# Design review: an antibody Fv against the ribonuclease P protein

Target, the ribonuclease P protein component from Bacillota: MIVKKKFRLKKDQDFKQVIAANHVQKNRIFVVYSNANEMGYPRVGISVSKKVGSAVTRNRIRRQIRMMVDQIINLEESVDLLIIVRSEYLNGDFEKNSKKLYELIDVPRRIINE

Starting Fv: VH: QVQLQESGPGLVKPSETLSLTCTVSGGSISTPYIYWGWIRQPPGKGLEWIGSIDYDGYAEYNPSLKSRVTISVDTSKNQFSLKMNSMTAADTAVYYCARDIGINPGGRLFWRSIVFAYWGQGTLVTVSS VL: QSALTQPPSVSGAPGQRVAISCTGSSANIGAGNYVHWYQQLPRTAPKLLIYGNSERPSGVPDRFSGSQSGTSASLVITGLQPEDEADYFCQSYDNSREVLVFGTGTKVTVL

The two are predicted to dock like this:
Amino acid sequence: MIVKKKFRLKKDQDFKQVIAANHVQKNRIFVVYSNANEMGYPRVGISVSKKVGSAVTRNRIRRQIRMMVDQIINLEESVDLLIIVRSEYLNGDFEKNSKKLYELIDVPRRIINE
Amino acid sequence: QVQLQESGPGLVKPSETLSLTCTVSGGSISTPYIYWGWIRQPPGKGLEWIGSIDYDGYAEYNPSLKSRVTISVDTSKNQFSLKMNSMTAADTAVYYCARDIGINPGGRLFWRSIVFAYWGQGTLVTVSS
Amino acid sequence: QSALTQPPSVSGAPGQRVAISCTGSSANIGAGNYVHWYQQLPRTAPKLLIYGNSERPSGVPDRFSGSQSGTSASLVITGLQPEDEADYFCQSYDNSREVLVFGTGTKVTVL
């Protein structure tokens, strides 16, 4: 379950390293940075812009994102993910936002016309 | 089987705007995980990525062209389009529309890349006075 | 100017092996970004030949193979045939320029 502390990307230095690797994908709702790690398990960081709302609202959004990620992440993948939430998030519901996150972080190897 | 076809004028005057449309058949432009691209090739030269768009209308552009390029999608017509302002002789090229293969080598997003598996026939656009 | 450099031309006799290099940098291939290859027959659109460094789409003969090492990639054609006479382009993503980039192109001539 991705909510466990070992699966969180917590330190500012770790955020900077993932950003510096510059493996990034974007859509209207999210910016996702990724980088390989050596841990044997994923670490997920979530950044919500202060433009999105109050601290209470931003914490609610972080919980929602962790629920979305928990449904799709492979616990044996050695990857650091930084998910940046854009203000467009407020214009969607959980289902729409979850679909848009999946489109950035869960692209199957063979999904179309195979 | 997915097929793409470019349509639009073959001749554009200098300083005018190019407008091209790509019509998609044998598949849906509304498909998740898929990016739709415009690529051009000056005669006898290499390929240059212009930009790409998803079904939701989110576009990314070649930074060298971004100031004068707009890509749009019309899911109801199963089409996507290119507008390029301020055309010059240097923009004379064959313009292709193309579709992403729709998979990520390695199975996850980590090094996601666009891979153009389906191409239109291309349309020559000449910029001449 | 392309961030991916290819030799302008290579040639070989039928049945021979030719190799086409695609030289990048730490900002693209060296950053772990995949390399894809396209074949362009005269007066036709490009056709996907290799993706994800070494994967062949359905319908591409196994005499075409791709590999990647360090900041470079290679396309190898074994058993060269007359229909392989074409232009070949590599493609990757350049992180520093934030651009999808094609290589400079290689003309393969069959003698």
């Amino acid at each position: 379950m991705i909510v466990k502390k070992k699966f969180r990307l917590k330190k500012d230095q770790d955020f900077k390293q993932v950003i510096a690797a510059n493996h990034v994908q974007k859509n209207r709702i999210f910016v996702v940075y990724s980088n390989a790690n050596e841990m044997g398990y994923p670490r997920v960081g979530i950044s919500v812009s202060k433009k999105v709302g109050s601290a209470v609202t931003r914490n609610r959004i972080r919980r929602q994102i962790r629920m979305m990620v928990d449904q799709i992440i492979n616990l044996e993948e050695s990857v650091d993910l930084l998910i940046i939430v854009r203000s467009e998030y407020l214009n969607g519901d959980f289902e729409k936002n979850s679909k848009k996150l999946y489109e950035l972080i869960d692209v199957p190897r063979r999904i179309i016309n195979e | 089987q997915v097929q793409l076809q470019e349509s639009g004028p073959g001749l554009v005057k200098p300083s005018e705007t190019l407008s091209l449309t790509c019509t998609v058949s044998g598949g849906s432009i509304s498909t998740p995980y898929i990016y739709w691209g415009w690529i051009r090739q000056p005669p006898g030269k290499g390929l240059e990525w212009i930009g790409s768009i998803d079904y939701d209308g989110y576009a990314e552009y070649n930074p060298s062209l971004k100031s004068r390029v707009t890509i749009s999608v019309d899911t109801s017509k199963n089409q996507f389009s290119l507008k390029m302002n301020s055309m010059t002789a240097a923009d004379t090229a064959v313009y292709y529309c193309a579709r992403d293969i729709g998979i990520n080598p390695g199975g996850r997003l980590f090094w996601r890349s666009i891979v153009f598996a389906y191409w239109g026939q291309g349309t020559l656009v000449t910029v001449s006075s | 100017q392309s961030a991916l450099t290819q030799p302008p031309s290579v040639s070989g006799a039928p049945g021979q092996r030719v190799a086409i290099s695609c030289t990048g940098s730490s900002a693209n291939i060296g950053a772990g970004n995949y390399v894809h290859w396209y074949q362009q027959l005269p007066r036709t659109a490009p056709k996907l030949l290799i993706y994800g460094n070494s994967e062949r789409p359905s319908g591409v003969p196994d005499r075409f193979s791709g590999s990647q090492s360090g900041t470079s990639a290679s396309l190898v054609i074994t058993g060269l045939q007359p229909e392989d006479e074409a232009d070949y382009f590599c493609q990757s993503y350049d992180n520093s320029r934030e651009v999808l980039v094609f290589g400079t192109g290689t003309k393969v001539t069959v003698l």

Residues are numbered sequentially along each chain, not by an antibody scheme, and binder residues are marked VH or VL. All structures and binding changes described here are computed predictions, with no confirmation by experiment.

In the starting model, the target's His23–Lys26 strand and its flanking residues meet CDR-H2, CDR-H3 and the VL loops. A target helix presents Lys100 and Glu103 to CDR-H2. CDR-H3 covers a hydrophobic patch of target Val79, Leu81 and Ile105, and shares the C-terminal tail, from Asp106 onward, with CDR-H1.

## The CDR-H3 loop

The first candidate combines VH Arg108Glu with VL Glu55Met, and predicted affinity decreases sharply from the starting design. Neither original residue has a stable target contact, yet the mutant cannot be placed reliably on the target. The contacts do not explain the loss, and neither mutation can be blamed alone.

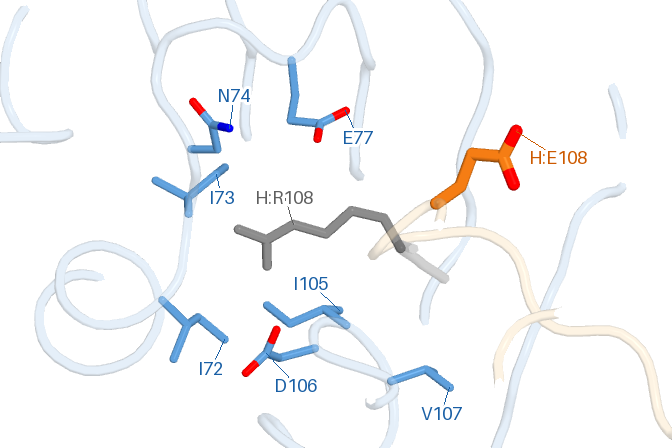
VH Arg108Glu near target Glu77, Ile105 and Asp106, with the old side chain in gray, the new one in orange and target residues in blue. These views use one predicted model apiece and draw its polar contacts as dashes; the description keeps to bonds found in a majority of the models.

VH Arg108His, made alone on the starting design, is computed to be unfavorable. Again no dependable binding mode emerges. Arginine's length or positive charge may matter even without a fixed partner, perhaps because target Glu77 and Asp106 lie nearby.

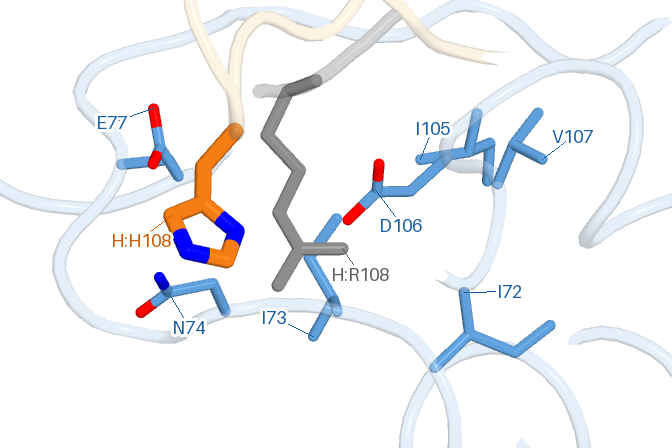
VH Arg108His with target Ile73, Glu77, Ile105 and Asp106.

With VH Ile101Gln, the modelled interaction gets much weaker. The isoleucine only grazes target Ile112, and the glutamine variant has no trustworthy placement. So light a contact hardly explains the loss, which suggests that a nonpolar side chain here helps shape CDR-H3. The starting design stays in place.

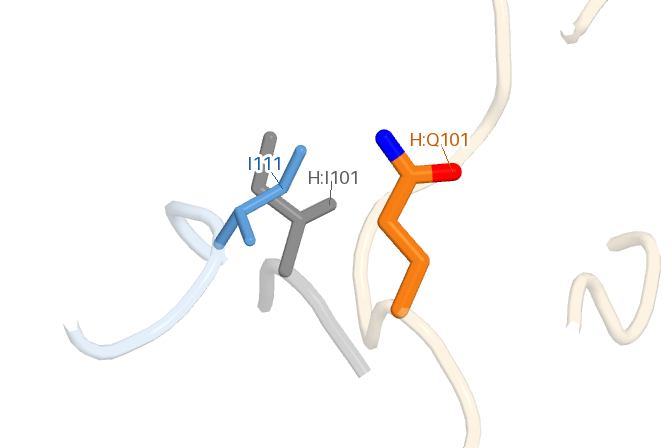
VH Ile101Gln beside target Ile111.

## CDR-H2 and the target helix

VH Tyr55Asp increases predicted affinity and gives the best design so far. Tyrosine's hydrogen bond to target Glu103 gives way to a salt bridge with target Lys100, which VH Asp54 and Asp56 also engage in the starting model. The new pairing appears to outweigh the cost of placing a negative charge near Glu103.

Contacts shift elsewhere too, so the benefit may not be purely local. For example, VH Phe110 gains a backbone hydrogen bond with target Ile105, while VL Ala31 loses its bond to target His23.

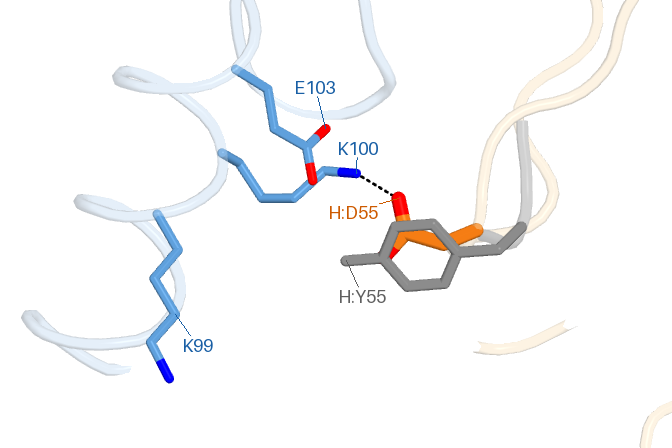
VH Tyr55Asp with target Lys99, Lys100 and Glu103.

Built on the Asp55 design, VH Asp56Trp is strongly disfavored by the calculation and is dropped. The aspartate lies against target Lys100 and hydrogen-bonds through its backbone to target Arg28. With tryptophan, the arrangement of the complex becomes uncertain. A bulky, neutral ring probably suits these basic surroundings less well than a small acid.

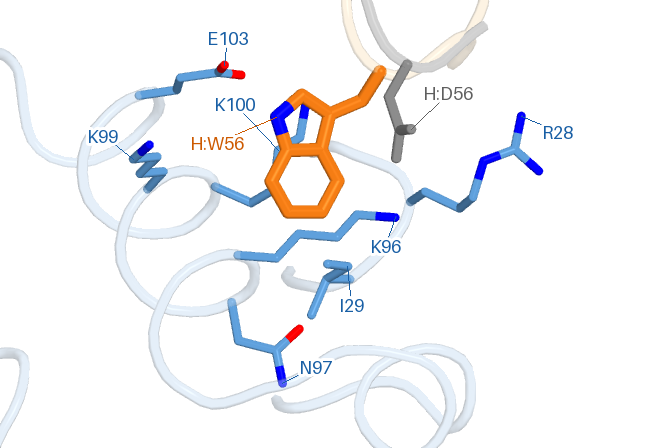
VH Asp56Trp laid onto the earlier design's pose, with target Arg28, Lys96 and Lys100.

## Around the target's His23–Lys26 strand

Predicted affinity decreases steeply with VH Arg112Thr, so arginine stays. It rests against target Gln25 and also bonds to that residue through its backbone. The threonine variant yields no reliable complex. A short, β-branched side chain plausibly cannot cover the same surface and may disturb the loop's backbone.

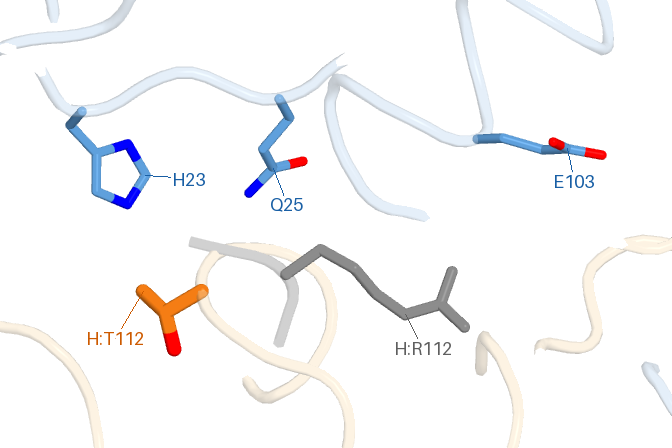
VH Arg112Thr laid onto the earlier design's pose, with target His23, Gln25 and Glu103.

VL Glu98Gln is computed to be favorable and joins VH Asp55 in the best design so far. Glutamate has no persistent target contact, whereas glutamine hydrogen-bonds to the backbone of target Asn22. The side chains are nearly the same size, but the amide can donate a hydrogen bond to a backbone carbonyl and the carboxylate cannot. That difference likely explains the gain.

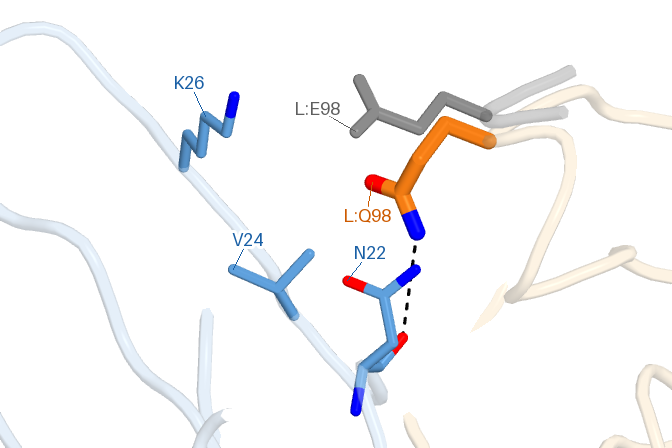
VL Glu98Gln with target Asn22, Val24 and Lys26.

The next candidate pairs VH Glu60Tyr with VH Gly102Asp, and the modelled interaction gets far weaker. Beforehand, VH Glu60 only brushes target Lys26, as VH Gly102 does target Ile112. Afterward, the binding mode is unresolved. Removing an acid near a lysine could hurt, as could giving a loop glycine a side chain, but the effects cannot be separated. Neither mutation is kept.

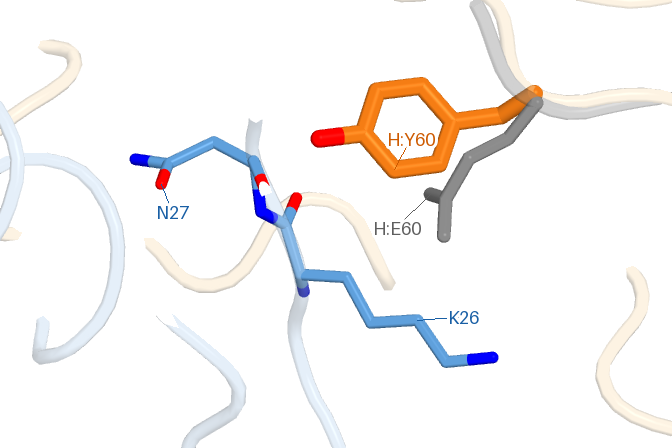
VH Glu60Tyr laid onto the earlier design's pose, with target Lys26 and Asn27.

With VL Tyr93Lys, the modelled interaction gets stronger, and the mutation is carried forward. Tyrosine has no lasting target contact, while lysine donates a hydrogen bond to the backbone of target Val24. Its flexible chain presumably reaches a carbonyl that the rigid ring cannot.

Nearby, VL Ala31 regains its bond to target His23, and VL Gln98 adds one to the side chain of target Asn22. Farther away, VH Tyr33 bonds to the backbone of target Asp106, although some packing against target Ile73 and Ile112 is lost.

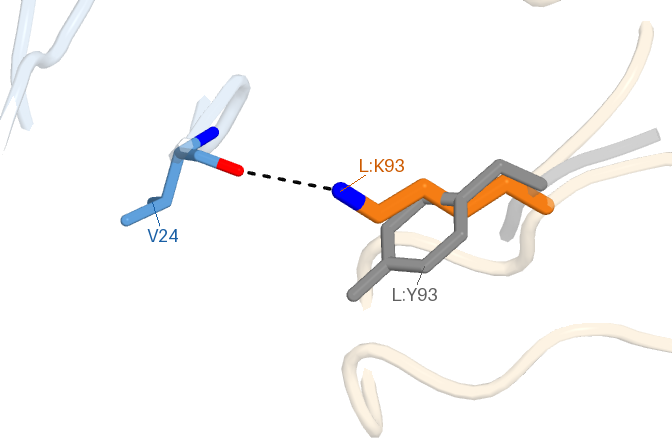
VL Tyr93Lys beside target Val24.

VL Gln98Glu, a reversion now made alongside VL Lys93, is computed to be strongly unfavorable. Glutamate keeps the contact with target Val24 and forms a salt bridge with target Lys26, but gives up the hydrogen bonds to target Asn22. VH Ile103 also loses contact with target Arg110. Both directions of this swap suggest that the amide's hydrogen bonds are worth more here than a charge pair, and glutamine is retained.

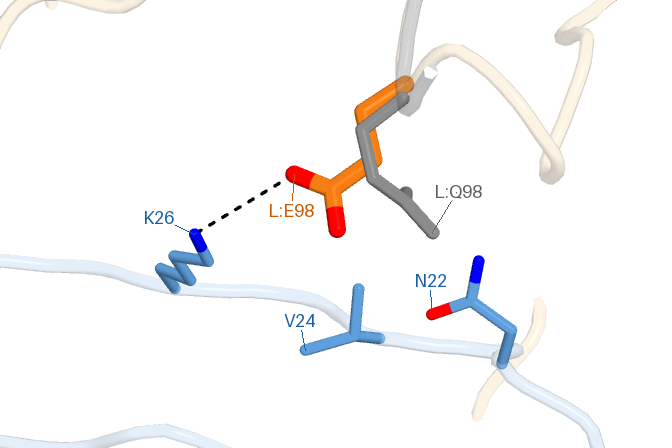
VL Gln98Glu with target Asn22, Val24 and Lys26.

## The hydrophobic patch and C-terminal tail

VH Pro105Arg decreases predicted affinity relative to the best design so far and is set aside. Proline's backbone accepts a hydrogen bond from target Arg109, whereas arginine merely skims target Val107. Other tail contacts rearrange, and VH Tyr33 loses its bond to the backbone of target Asp106. Proline may hold the turn in a useful shape, and added positive charge may be unwelcome near target Arg109 and Arg110.

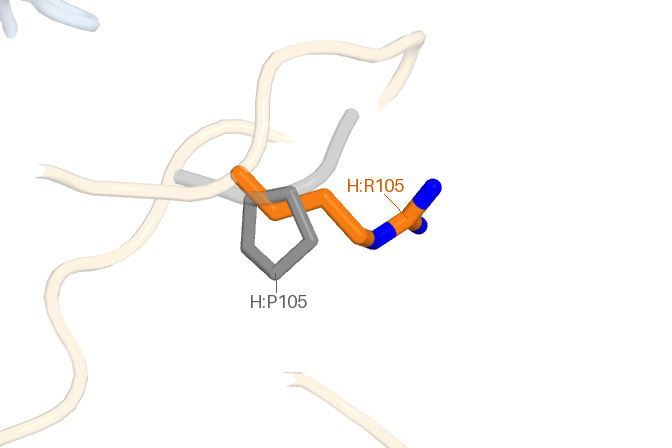
VH Pro105Arg, with no target residue close enough to be drawn.

Together, VH Phe110Met and VH Ala117Trp are favored by the calculation, and both enter the best design so far. At this stage phenylalanine contacts target Val79, while the flexible methionine fits against Ile73, Val79, Leu81 and Ile105. Alanine has no regular target contact, but tryptophan reaches Ile111 and Glu114 in the target's tail.

VL Tyr51 also engages the tail, lying against target Arg110 and bonding to the backbone of Ile111. Both mutations add plausible packing, so this candidate alone cannot assign the credit.

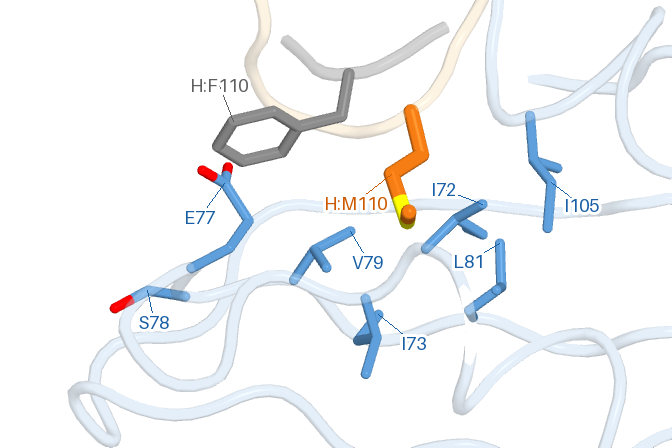
VH Phe110Met with target Ile73, Val79, Leu81 and Ile105.

For VH Asn104Tyr, predicted affinity decreases greatly, and the mutation is not kept. Asparagine shares a main-chain hydrogen bond with target Pro108, while tyrosine makes only glancing contact with target Val107. VH Leu109, Met110 and Arg112 all lose some packing, and a new bond from VH Tyr118 to the backbone of target Glu114 does not compensate. The spread of losses suggests that the large ring displaces the loop.

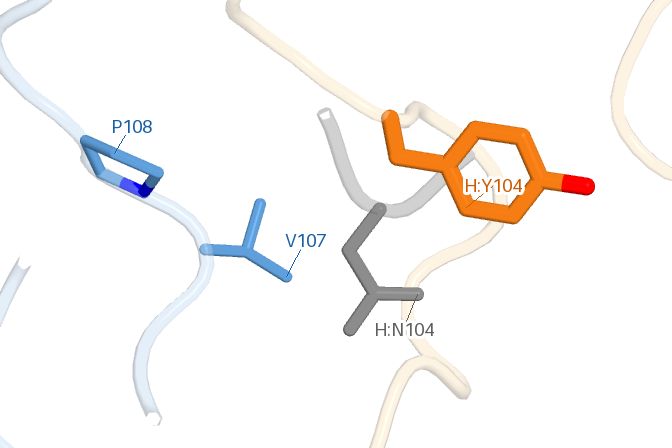
VH Asn104Tyr with target Val107 and Pro108.

The reversion VH Met110Phe leaves predicted affinity essentially unchanged, so methionine stays. Phenylalanine now covers the same hydrophobic residues, adds target Ile72 and bonds through its backbone to target Gln25. The patch seems to accept either side chain. Because this candidate retains VH Trp117, it points to Ala117Trp as the main source of the earlier paired gain.

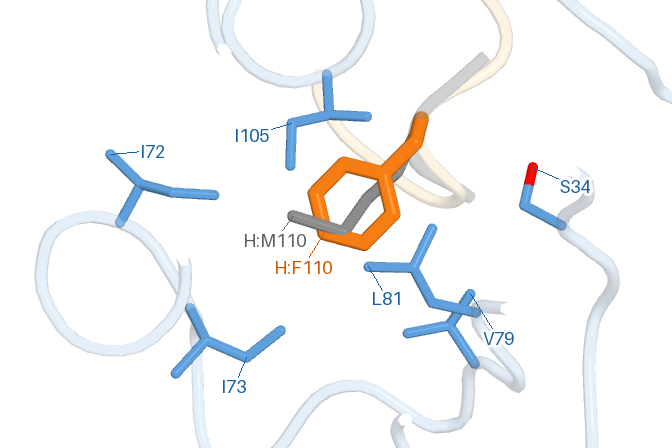
VH Met110Phe with target Ile72, Ile73, Val79, Leu81 and Ile105.

The calculation disfavors VH Val115Leu, leaving valine in place. Valine lightly touches target Ile111, while leucine holds no target contact, and VH Trp111 loses its packing against target Ser34. Valine's compact, β-branched shape may help position the loop, though the contacts offer only a partial explanation.

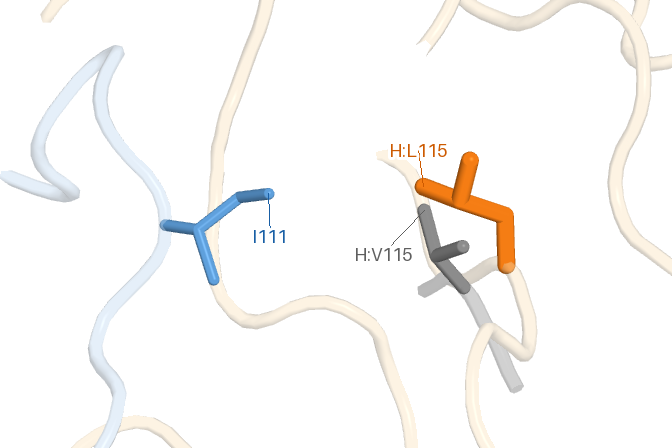
VH Val115Leu beside target Ile111.

## The whole interface

The best design overall is: VH: QVQLQESGPGLVKPSETLSLTCTVSGGSISTPYIYWGWIRQPPGKGLEWIGSIDDDGYAEYNPSLKSRVTISVDTSKNQFSLKMNSMTAADTAVYYCARDIGINPGGRLMWRSIVFWYWGQGTLVTVSS VL: QSALTQPPSVSGAPGQRVAISCTGSSANIGAGNYVHWYQQLPRTAPKLLIYGNSERPSGVPDRFSGSQSGTSASLVITGLQPEDEADYFCQSKDNSRQVLVFGTGTKVTVL

It carries VH Tyr55Asp, Phe110Met and Ala117Trp with VL Tyr93Lys and Glu98Gln. Its predicted affinity is far higher than that of the starting Fv, and its interface is modelled with confidence. In this model, the tail also forms salt bridges from target Glu114 to VH Arg99 and from target Arg110 to VL Glu55.

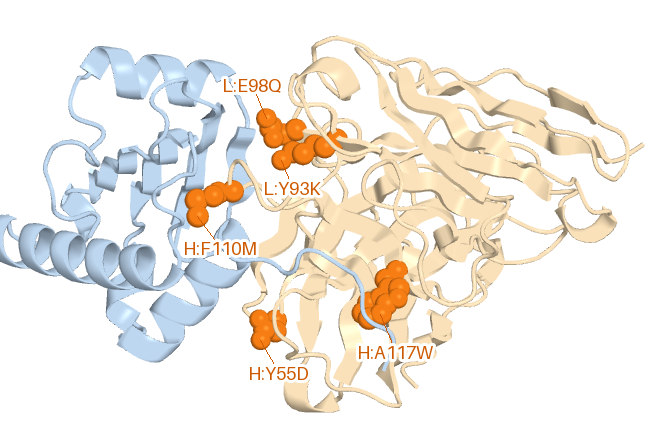
The whole final complex, with the target in pale blue, the binder in pale orange and side chains that differ from the start as orange spheres.

Against this target, the predictions favor small acidic side chains at VH 54–56, facing target Lys96 and Lys100. Along the strand, they favor hydrogen-bond donors that reach the backbone: VL Lys93 for target Val24 and VL Gln98 for target Asn22. The hydrophobic patch takes methionine or phenylalanine at VH 110 about equally well, and the tail appears to reward a large aromatic at VH 117.

The predictions also favor preserving VH Ile101, Asn104, Pro105, Arg108, Arg112 and Val115, several of which may support CDR-H3 while hardly contacting the target. They argue against bulky rings at VH 56 or 104, a short side chain at VH 112, and an acid at VL 98, even when that acid offers a salt bridge.